Q: The target is an HPt domain-containing protein from Chitinophaga: MSDALYQPRFEFDTRLDSSLYLTYEQNECYALVVFENYVASIQLKLAELEDAVSDKDVSKIDLLAHAHISTYNYVGLSHIAEIMREIRHRVNTYDWDHVKHLTEQARVQTEDASPIISQELERLQLFIKNNQL

The starting design is a 79-residue minibinder: NKFIKKFLFKLKIFLLMLAKKYGIPVEDFTRVVDIIDDIIEDGDDDDDGDPEKIKKKLFEAFFLVFLVLKKIAKKIKKK

Predicted complex (target, then binder):
């Protein structure tokens, strides 16, 4: 008699950082909700950060960048989450040129990641359907 | 702390599922999601932060969750 019954687990595209997915029990239904919300909300979230940067609103930039660390990490975009951490460091020293540059970089990289995330969402939807989750 | 992070993540998931089911526009719940995620990230920071500050964020988050649930309840009630 071999091992216990194997249950398939969804594996992230290798371009995405799955370390946080692993810590929330690899629940594919939770991942689906997270990816759906990311796609639905990311443009609004970035626009809010960009407006806060334009307004030089230190406390709002700090709050939004801090929250966005989770936003990007939950979909495996850890390199963009690191941009959010750097925005927090730079806003603390009022380095507005660098904060603006980092915010623009985050926009560009978010747009570059969009097809990867859309494909991952479709893969996740199919995985859940095919495994009756 | 790890228990609190898991609880807040599941609360976020539950809120997002309800918002989708009842057609709540994303702009109506983005703020509460951002505050929940800010609290989750506070729990990951090495310097722990001020416990009273965290409590105030939690009360704000629960109040905003209540407001979203109130909007959902109105949508369930037909006029």
């Amino acid at each position: 008699m071999s091992d216990a019954l194997y249950q398939p687990r969804f594996e992230f595209d290798t371009r995405l950082d799955s370390s946080l997915y692993l810590t929330y029990e690899q629940n594919e239904c939770y991942a689906l909700v997270v990816f759906e919300n990311y796609v639905a909300s990311i443009q609004l979230k970035l626009a809010e950060l960009e407006d806060a940067v334009s307004d030089k609103d230190v406390s709002k930039i700090d709050l939004l960048a801090h929250a966005h660390i989770s936003t990007y990490n939950y979909v495996g975009l850890s390199h963009i989450a690191e941009i959010m951490r750097e925005i927090r460091h730079r806003v603390n020293t009022y380095d507005w040129d660098h904060v603006k540059h980092l915010t623009e970089q985050a926009r560009v990289q978010t747009e570059d990641a969009s097809p990867i995330i859309s494909q991952e969402l479709e893969r996740l939807q199919l995985f859940i359907k095919n495994n009756q989750l | 702390n790890k228990f609190i992070k898991k609880f807040l993540f599941k609360l976020k998931i539950f809120l997002l599922m309800l918002a989708k089911k009842y057609g709540i526009p994303v702009e109506d719940f983005t703020r509460v999601v951002d505050i929940i995620d800010d609290i989750i990230e506070d729990g990951d920071d090495d310097d722990d932060g001020d416990p009273e500050k965290i409590k105030k964020k939690l009360f704000e988050a629960f109040f905003l969750v209540f407001l979203v649930l109130k909007k959902i309840a109105k949508k369930i009630k037909k006029k």

How does it sit?

A: The structures here are computed rather than measured, as is every verdict on whether a change helps, harms or leaves binding alone. The binder's first helix lays F9, I13, L16 and M17 against a largely hydrophobic target patch around Y24, Y30, V33 and Y74. Its second helix and the following loop are more polar, running past target S41, L44 and K45 to H66 and S70. Each mutant is compared with the parent, the best design so far, and changes are always in the binder.

Q: Take I13V+D34Q+E41H+D42N. I13 touches target Y30 and V33, and D34 pairs with target K45, near E48. E41 hydrogen-bonds to target S70, and D42 rests against target H66.

A: The modelled interface deteriorates sharply, and no reliable pose emerges. Losing a salt bridge while altering the S70 partner may be too much, but no single change can be blamed.

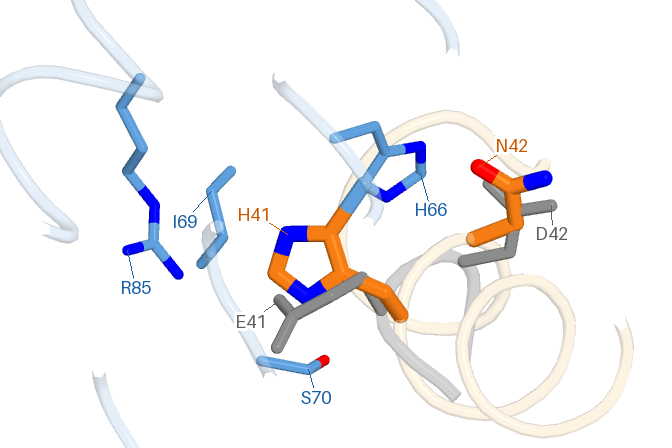
E41H and D42N beside target H66, I69, S70 and R85, with old side chains gray, new ones orange and target residues blue. The close-ups each come from a single predicted structure, whose polar contacts are dashed; only those that persist from model to model count as bonds in the text.

Q: What about V26L+T30D+D38N+E41A? On the target, V26 touches S41, T30 touches L44, D38 hydrogen-bonds to H66, and E41 to S70.

A: There is a large deterioration in the model. N38 keeps its bond to target H66, but D30 has no steady partner and A41 cannot reach target S70. Those losses probably outweigh the added contact of L26 with target A40.

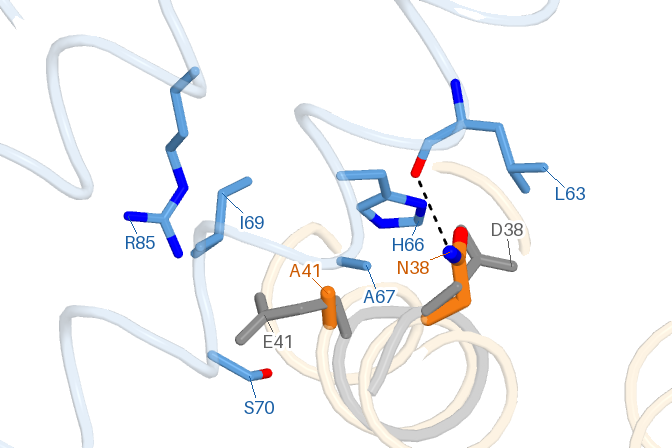
D38N and E41A with target L63, H66, A67 and S70.

Q: And E27R+D42F? E27 grazes target L44, and D42 lies against target H66.

A: The modelled interface holds about level, so the parent stays. R27 settles against target L44 and F42 against H66. Such different chemistry passing unnoticed suggests these positions contribute little.

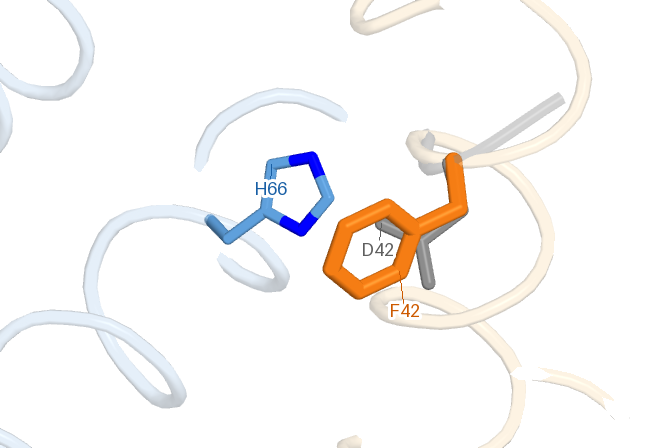
D42F next to target H66.

Q: D37E+E41D swaps two acids. D37 sits against target A67 and S70, while E41 touches target H66 and I69 and bonds to S70.

A: The modelled interface deteriorates badly, leaving the binder's placement uncertain. Charge is conserved, so reach and geometry probably matter at one or both positions.

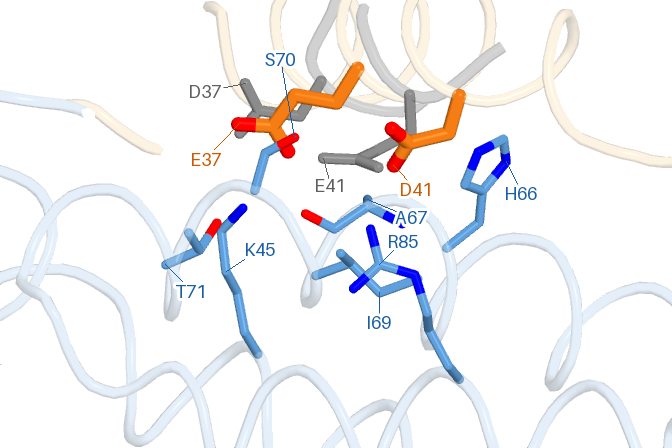
D37E and E41D among target H66, A67, I69, S70 and T71.

Q: How does L16M+V26W fare? L16 contacts target V33 and N37, and V26 contacts target S41.

A: It brings a steep deterioration in the prediction. M16 keeps the same neighbors, and W26 spreads over target S41, L44 and K45. The contacts don't explain the loss, though tryptophan may be too bulky here.

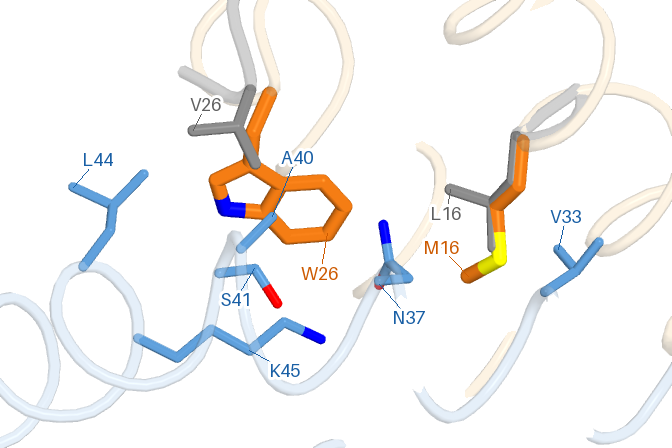
L16M and V26W with target V33, N37, S41, L44 and K45.

Q: Consider K12P+F29M. K12 only brushes target Y74, and F29 only brushes target N37.

A: The modelled interface deteriorates severely, with no trustworthy pose. Proline lacks the backbone hydrogen a helix needs, so it may distort the first helix, although F29M could contribute.

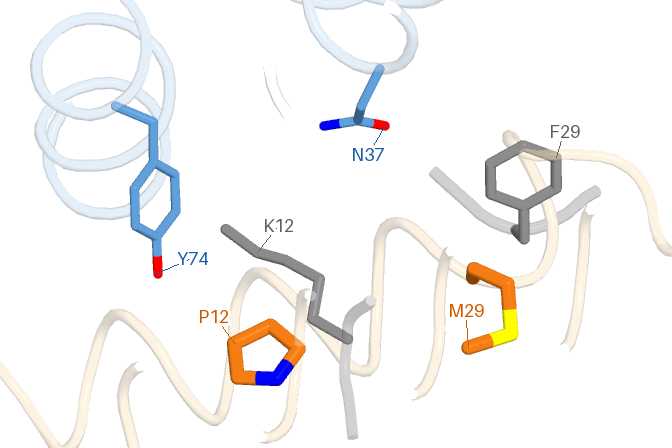
K12P and F29M near target Y74 and N37.

Q: What happens with L16N+E41K? L16 lies against target V33 and N37, and E41 bonds to target S70.

A: The prediction deteriorates greatly and settles on no clear arrangement. Asparagine puts a polar group against a hydrophobic patch, and lysine brings positive charge near target R85. Either could be costly.

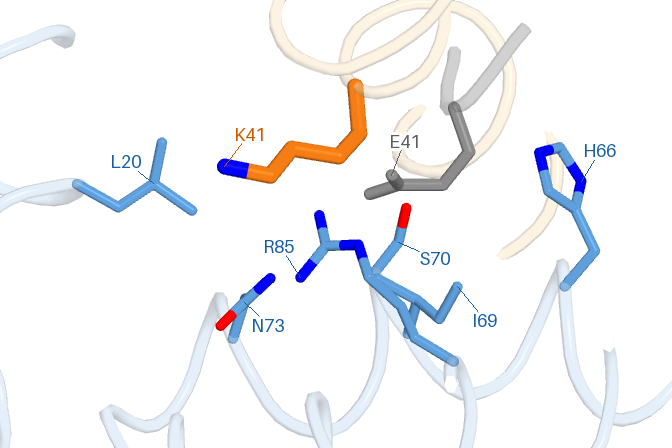
E41K with target H66, I69, S70 and R85.

Q: Next is T30Q+E41Q. T30 touches target L44, and E41 bonds to both the side chain and backbone of target S70.

A: The modelled interface improves, and this mutant becomes the parent. Q30 hydrogen-bonds to target N37 and K45 while touching S41 and L44. Q41 keeps a bond to target S70, and binder D45 gains a salt bridge with target R85. Glutamine's long, neutral amide plausibly suits both polar sites, though the credit cannot be divided.

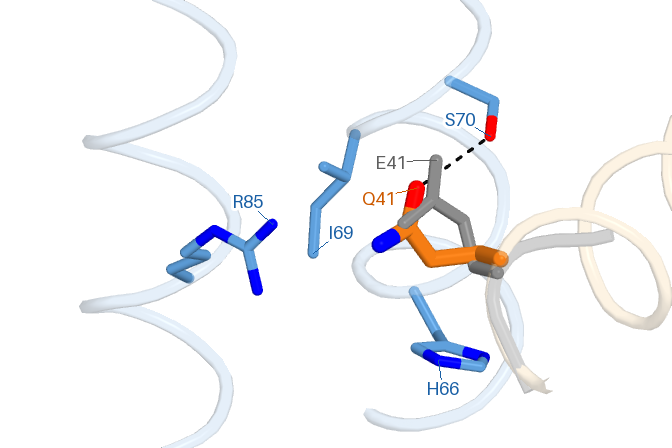
E41Q with target H66, I69, S70 and R85.

Q: What of F29L+D45E? F29 skims target N37, while D45 bonds to target H66 and pairs with R85.

A: The modelled interface is essentially unchanged, and neither change is kept. E45 adds a salt bridge to target R88, but L29 has no steady contact and binder Q30 loses its bond to target N37. Gains and losses may cancel.

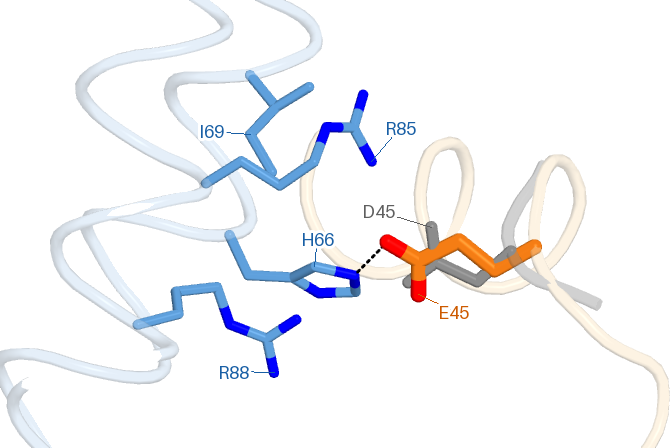
D45E with target H66, R85 and R88.

Q: Take F9M+Q41M. F9 nestles among target Y24, Y30, V34 and Y74, and Q41 bonds to target S70.

A: The modelled interface deteriorates heavily. Of those partners, M9 retains only target Y24 and Y74, and M41 touches target S70 without bonding to it. Binder I13 also slips off target V33. Methionine probably replaces the aromatic ring, the amide or both poorly.

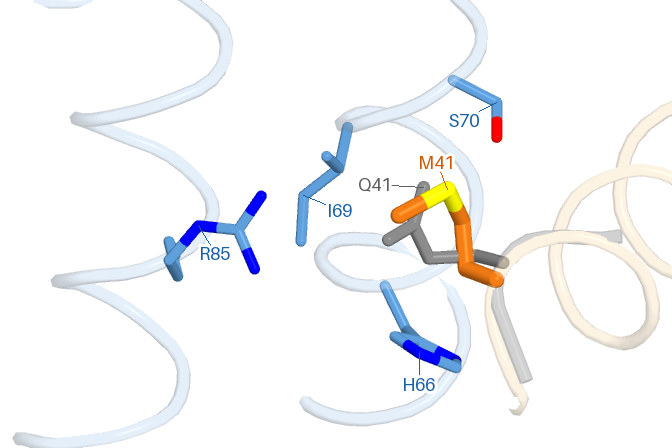
Q41M with target H66, I69 and S70.

Q: And K12S+D45E? K12 has a glancing contact with target Y74, and D45 engages target H66 and R85.

A: A major deterioration follows in the model, with no dependable pose. D45E was tolerated alongside F29L, so suspicion falls on serine, which favors helices less than lysine does.

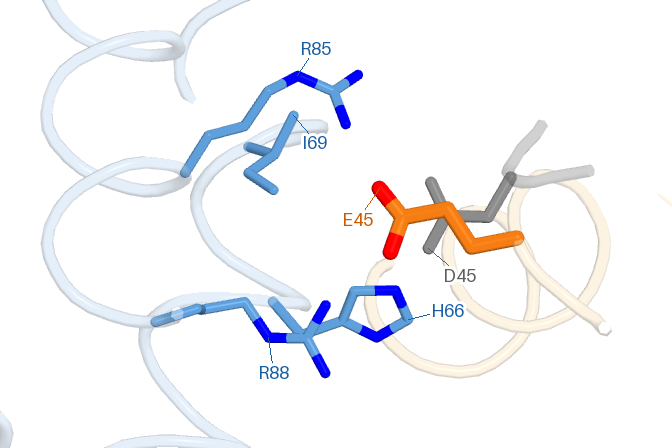
D45E laid onto the parent's pose, with target H66, R85 and R88.

Q: How about K6R+M17F+K20R+I40L? K6 has no steady contact in this parent. M17 touches target V33, K20 pairs with target E36, and I40 grazes target S70 and Y74.

A: Here the modelled interface improves, making this the new parent. F17 covers target C29, Y30 and V33, R20 keeps the E36 salt bridge, and L40 rests on target Y74. R6 stays unengaged, while binder D37 gains hydrogen bonds to target S70 and T71. Fuller hydrophobic coverage is a likely reason, though no change is isolated.

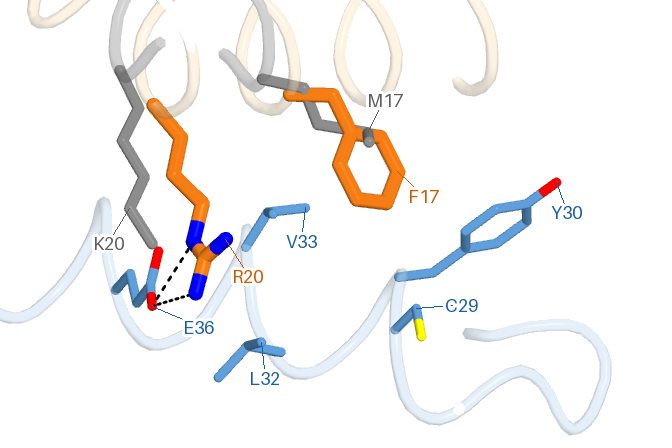
M17F and K20R with target C29, Y30, V33 and E36.

Q: Consider L15V+D37Y. L15 makes no steady target contact, while D37 touches target A67 and bonds to S70 and T71.

A: The modelled interface deteriorates drastically, and the pose becomes uncertain. Tyrosine may disturb those hydrogen bonds, or valine may weaken the first helix.

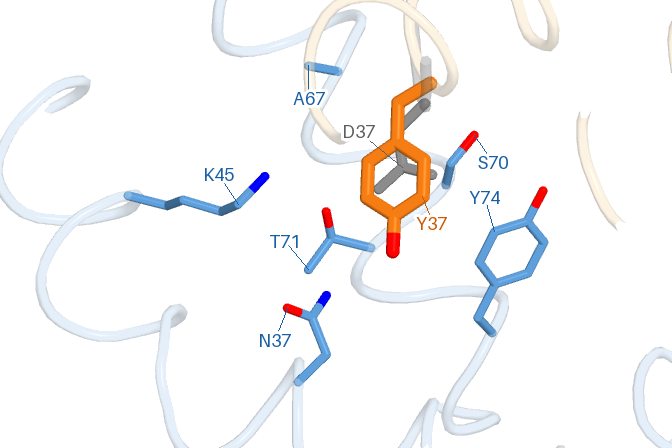
D37Y with target A67, S70, T71 and Y74.

Q: What about F9M+K12M+I13L+D37Y? On the target, F9 now touches Y24 and Y74, K12 skims Y74, I13 meets Y30 and V33, and D37 bonds to S70 and T71.

A: The deterioration is again large, with no convincing predicted complex. The hydrophobic and polar patches are altered together, obscuring the cause.

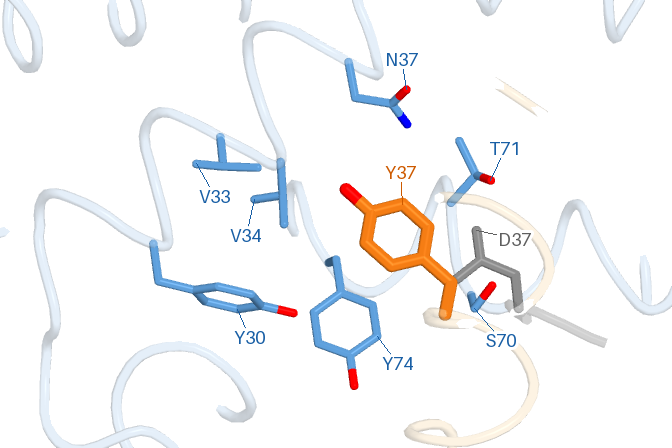
D37Y with target V34, N37, S70, T71 and Y74.

Q: And V26L+D37Y? V26 lies against target A40 and S41, and D37 against target A67, S70 and T71.

A: The modelled interface deteriorates markedly, without a reliable placement. Both side chains grow, which this parent may be unable to accommodate.

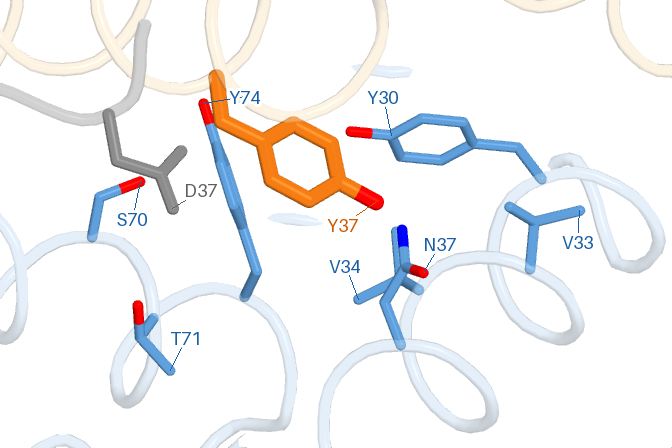
D37Y near target N37, S70, T71 and Y74.

Q: Next comes I13L+D37H+D38S+D48S. I13 touches target Y30 and V33, and D37 bonds to target S70 and T71. D38 and D48 bond to target H66, and D48 also pairs with R88.

A: The prediction deteriorates steeply and gives no firm pose. Stripping these acids plausibly dismantles the polar network around target H66.

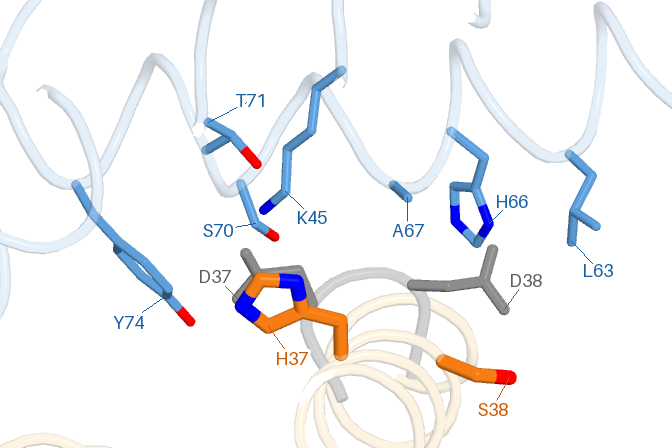
D37H and D38S with target L63, H66, A67, S70 and T71.

Q: How does D37Y+A73K do? D37 bonds to target S70 and T71, and A73, in the third helix, has no steady target contact.

A: The modelled interface deteriorates severely, and the binding arrangement is unresolved. Losing the aspartate may be responsible, but lysine could also disturb the binder's own fold.

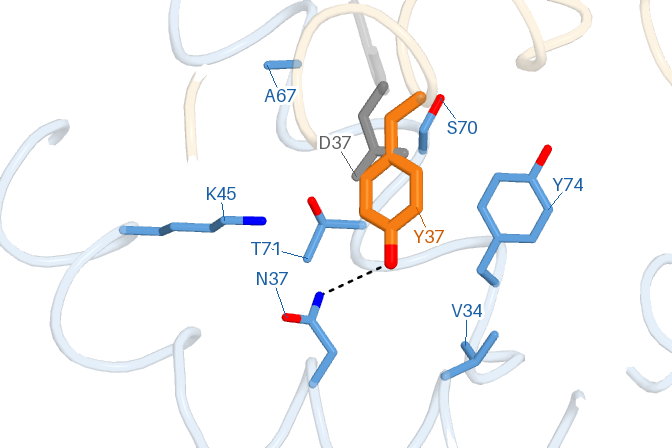
D37Y with target K45, A67, S70, T71 and Y74.

Q: Take K12H+F17Q+D37P+D47F. K12 brushes target Y74, F17 covers target C29, Y30 and V33, and D37 bonds to target S70 and T71. D47 pairs with target R88, near D62.

A: The model shows a large deterioration and no credible pose. A proline within a helix, a lost aromatic ring and a lost salt bridge are all plausible causes.

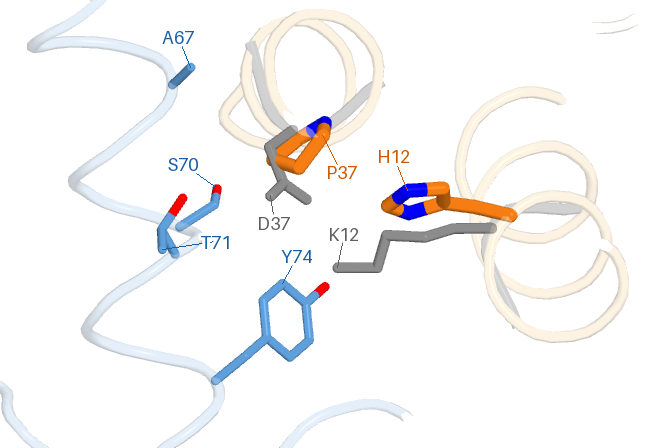
D37P and K12H laid onto the parent's pose, with target A67, S70, T71 and Y74.

Q: What about K12L+F17M+V26L+D37Y? On the target, K12 grazes Y74, F17 covers C29, Y30 and V33, V26 meets A40 and S41, and D37 bonds to S70 and T71.

A: The modelled interface stays about the same, so the parent stands. Y37 lies against target A67, S70, T71 and Y74, keeping the backbone bond to S70. M17 and L26 retain their predecessors' partners, and L12 has no steady contact. Since V26L+D37Y alone fares poorly, K12L, F17M or both apparently compensate, though the contacts don't show how.

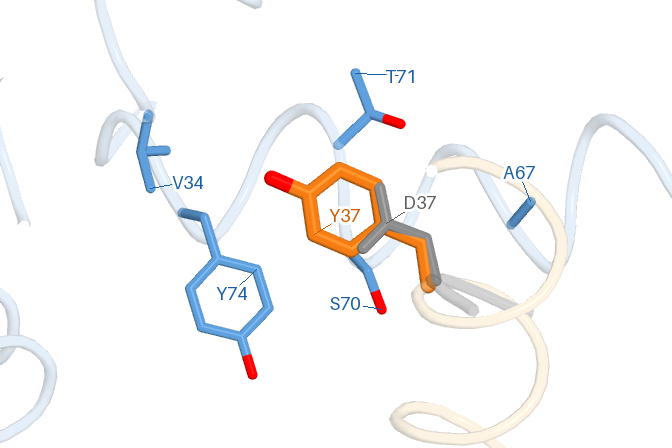
D37Y with target V34, A67, S70, T71 and Y74.

Q: Which design is best overall?

A: The one combining T30Q+E41Q with K6R+M17F+K20R+I40L. Its predicted interface is confident and improves on the start.

Its sequence is: NKFIKRFLFKLKIFLLFLARKYGIPVEDFQRVVDIIDDILQDGDDDDDGDPEKIKKKLFEAFFLVFLVLKKIAKKIKKK

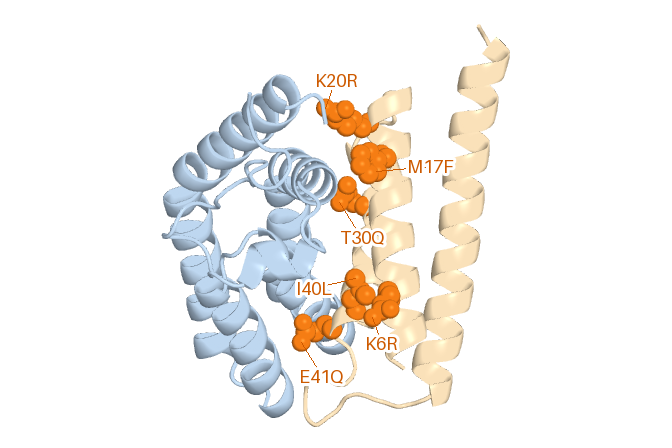
The whole final complex, with the target pale blue, the binder pale orange and side chains that differ from the start as orange spheres.

Q: What does this target want from a binder?

A: The predictions favor hydrophobic side chains at binder positions 9, 13, 16, 17 and 40, covering target Y24, Y30, V33 and Y74. Beside them, positive residues at binder 10 and 20 pair with target E25 and E36.

The rest is mostly polar. Glutamine at binder 30 reaches target N37 and K45, and glutamine at 41 bonds to target S70. Binder aspartates supply the remainder: D34 for target K45, D37 for S70 and T71, D38 for H66, and the loop's D45, D47 and D48 for the R85 and R88 region.

The predictions disfavor helical prolines, polar replacements in the hydrophobic patch, tryptophan at binder 26 and losing the side-chain bond to target S70. Tyrosine at binder 37 is tolerated in only one combination. Because every mutant carries several changes, these preferences are inferences from combinations.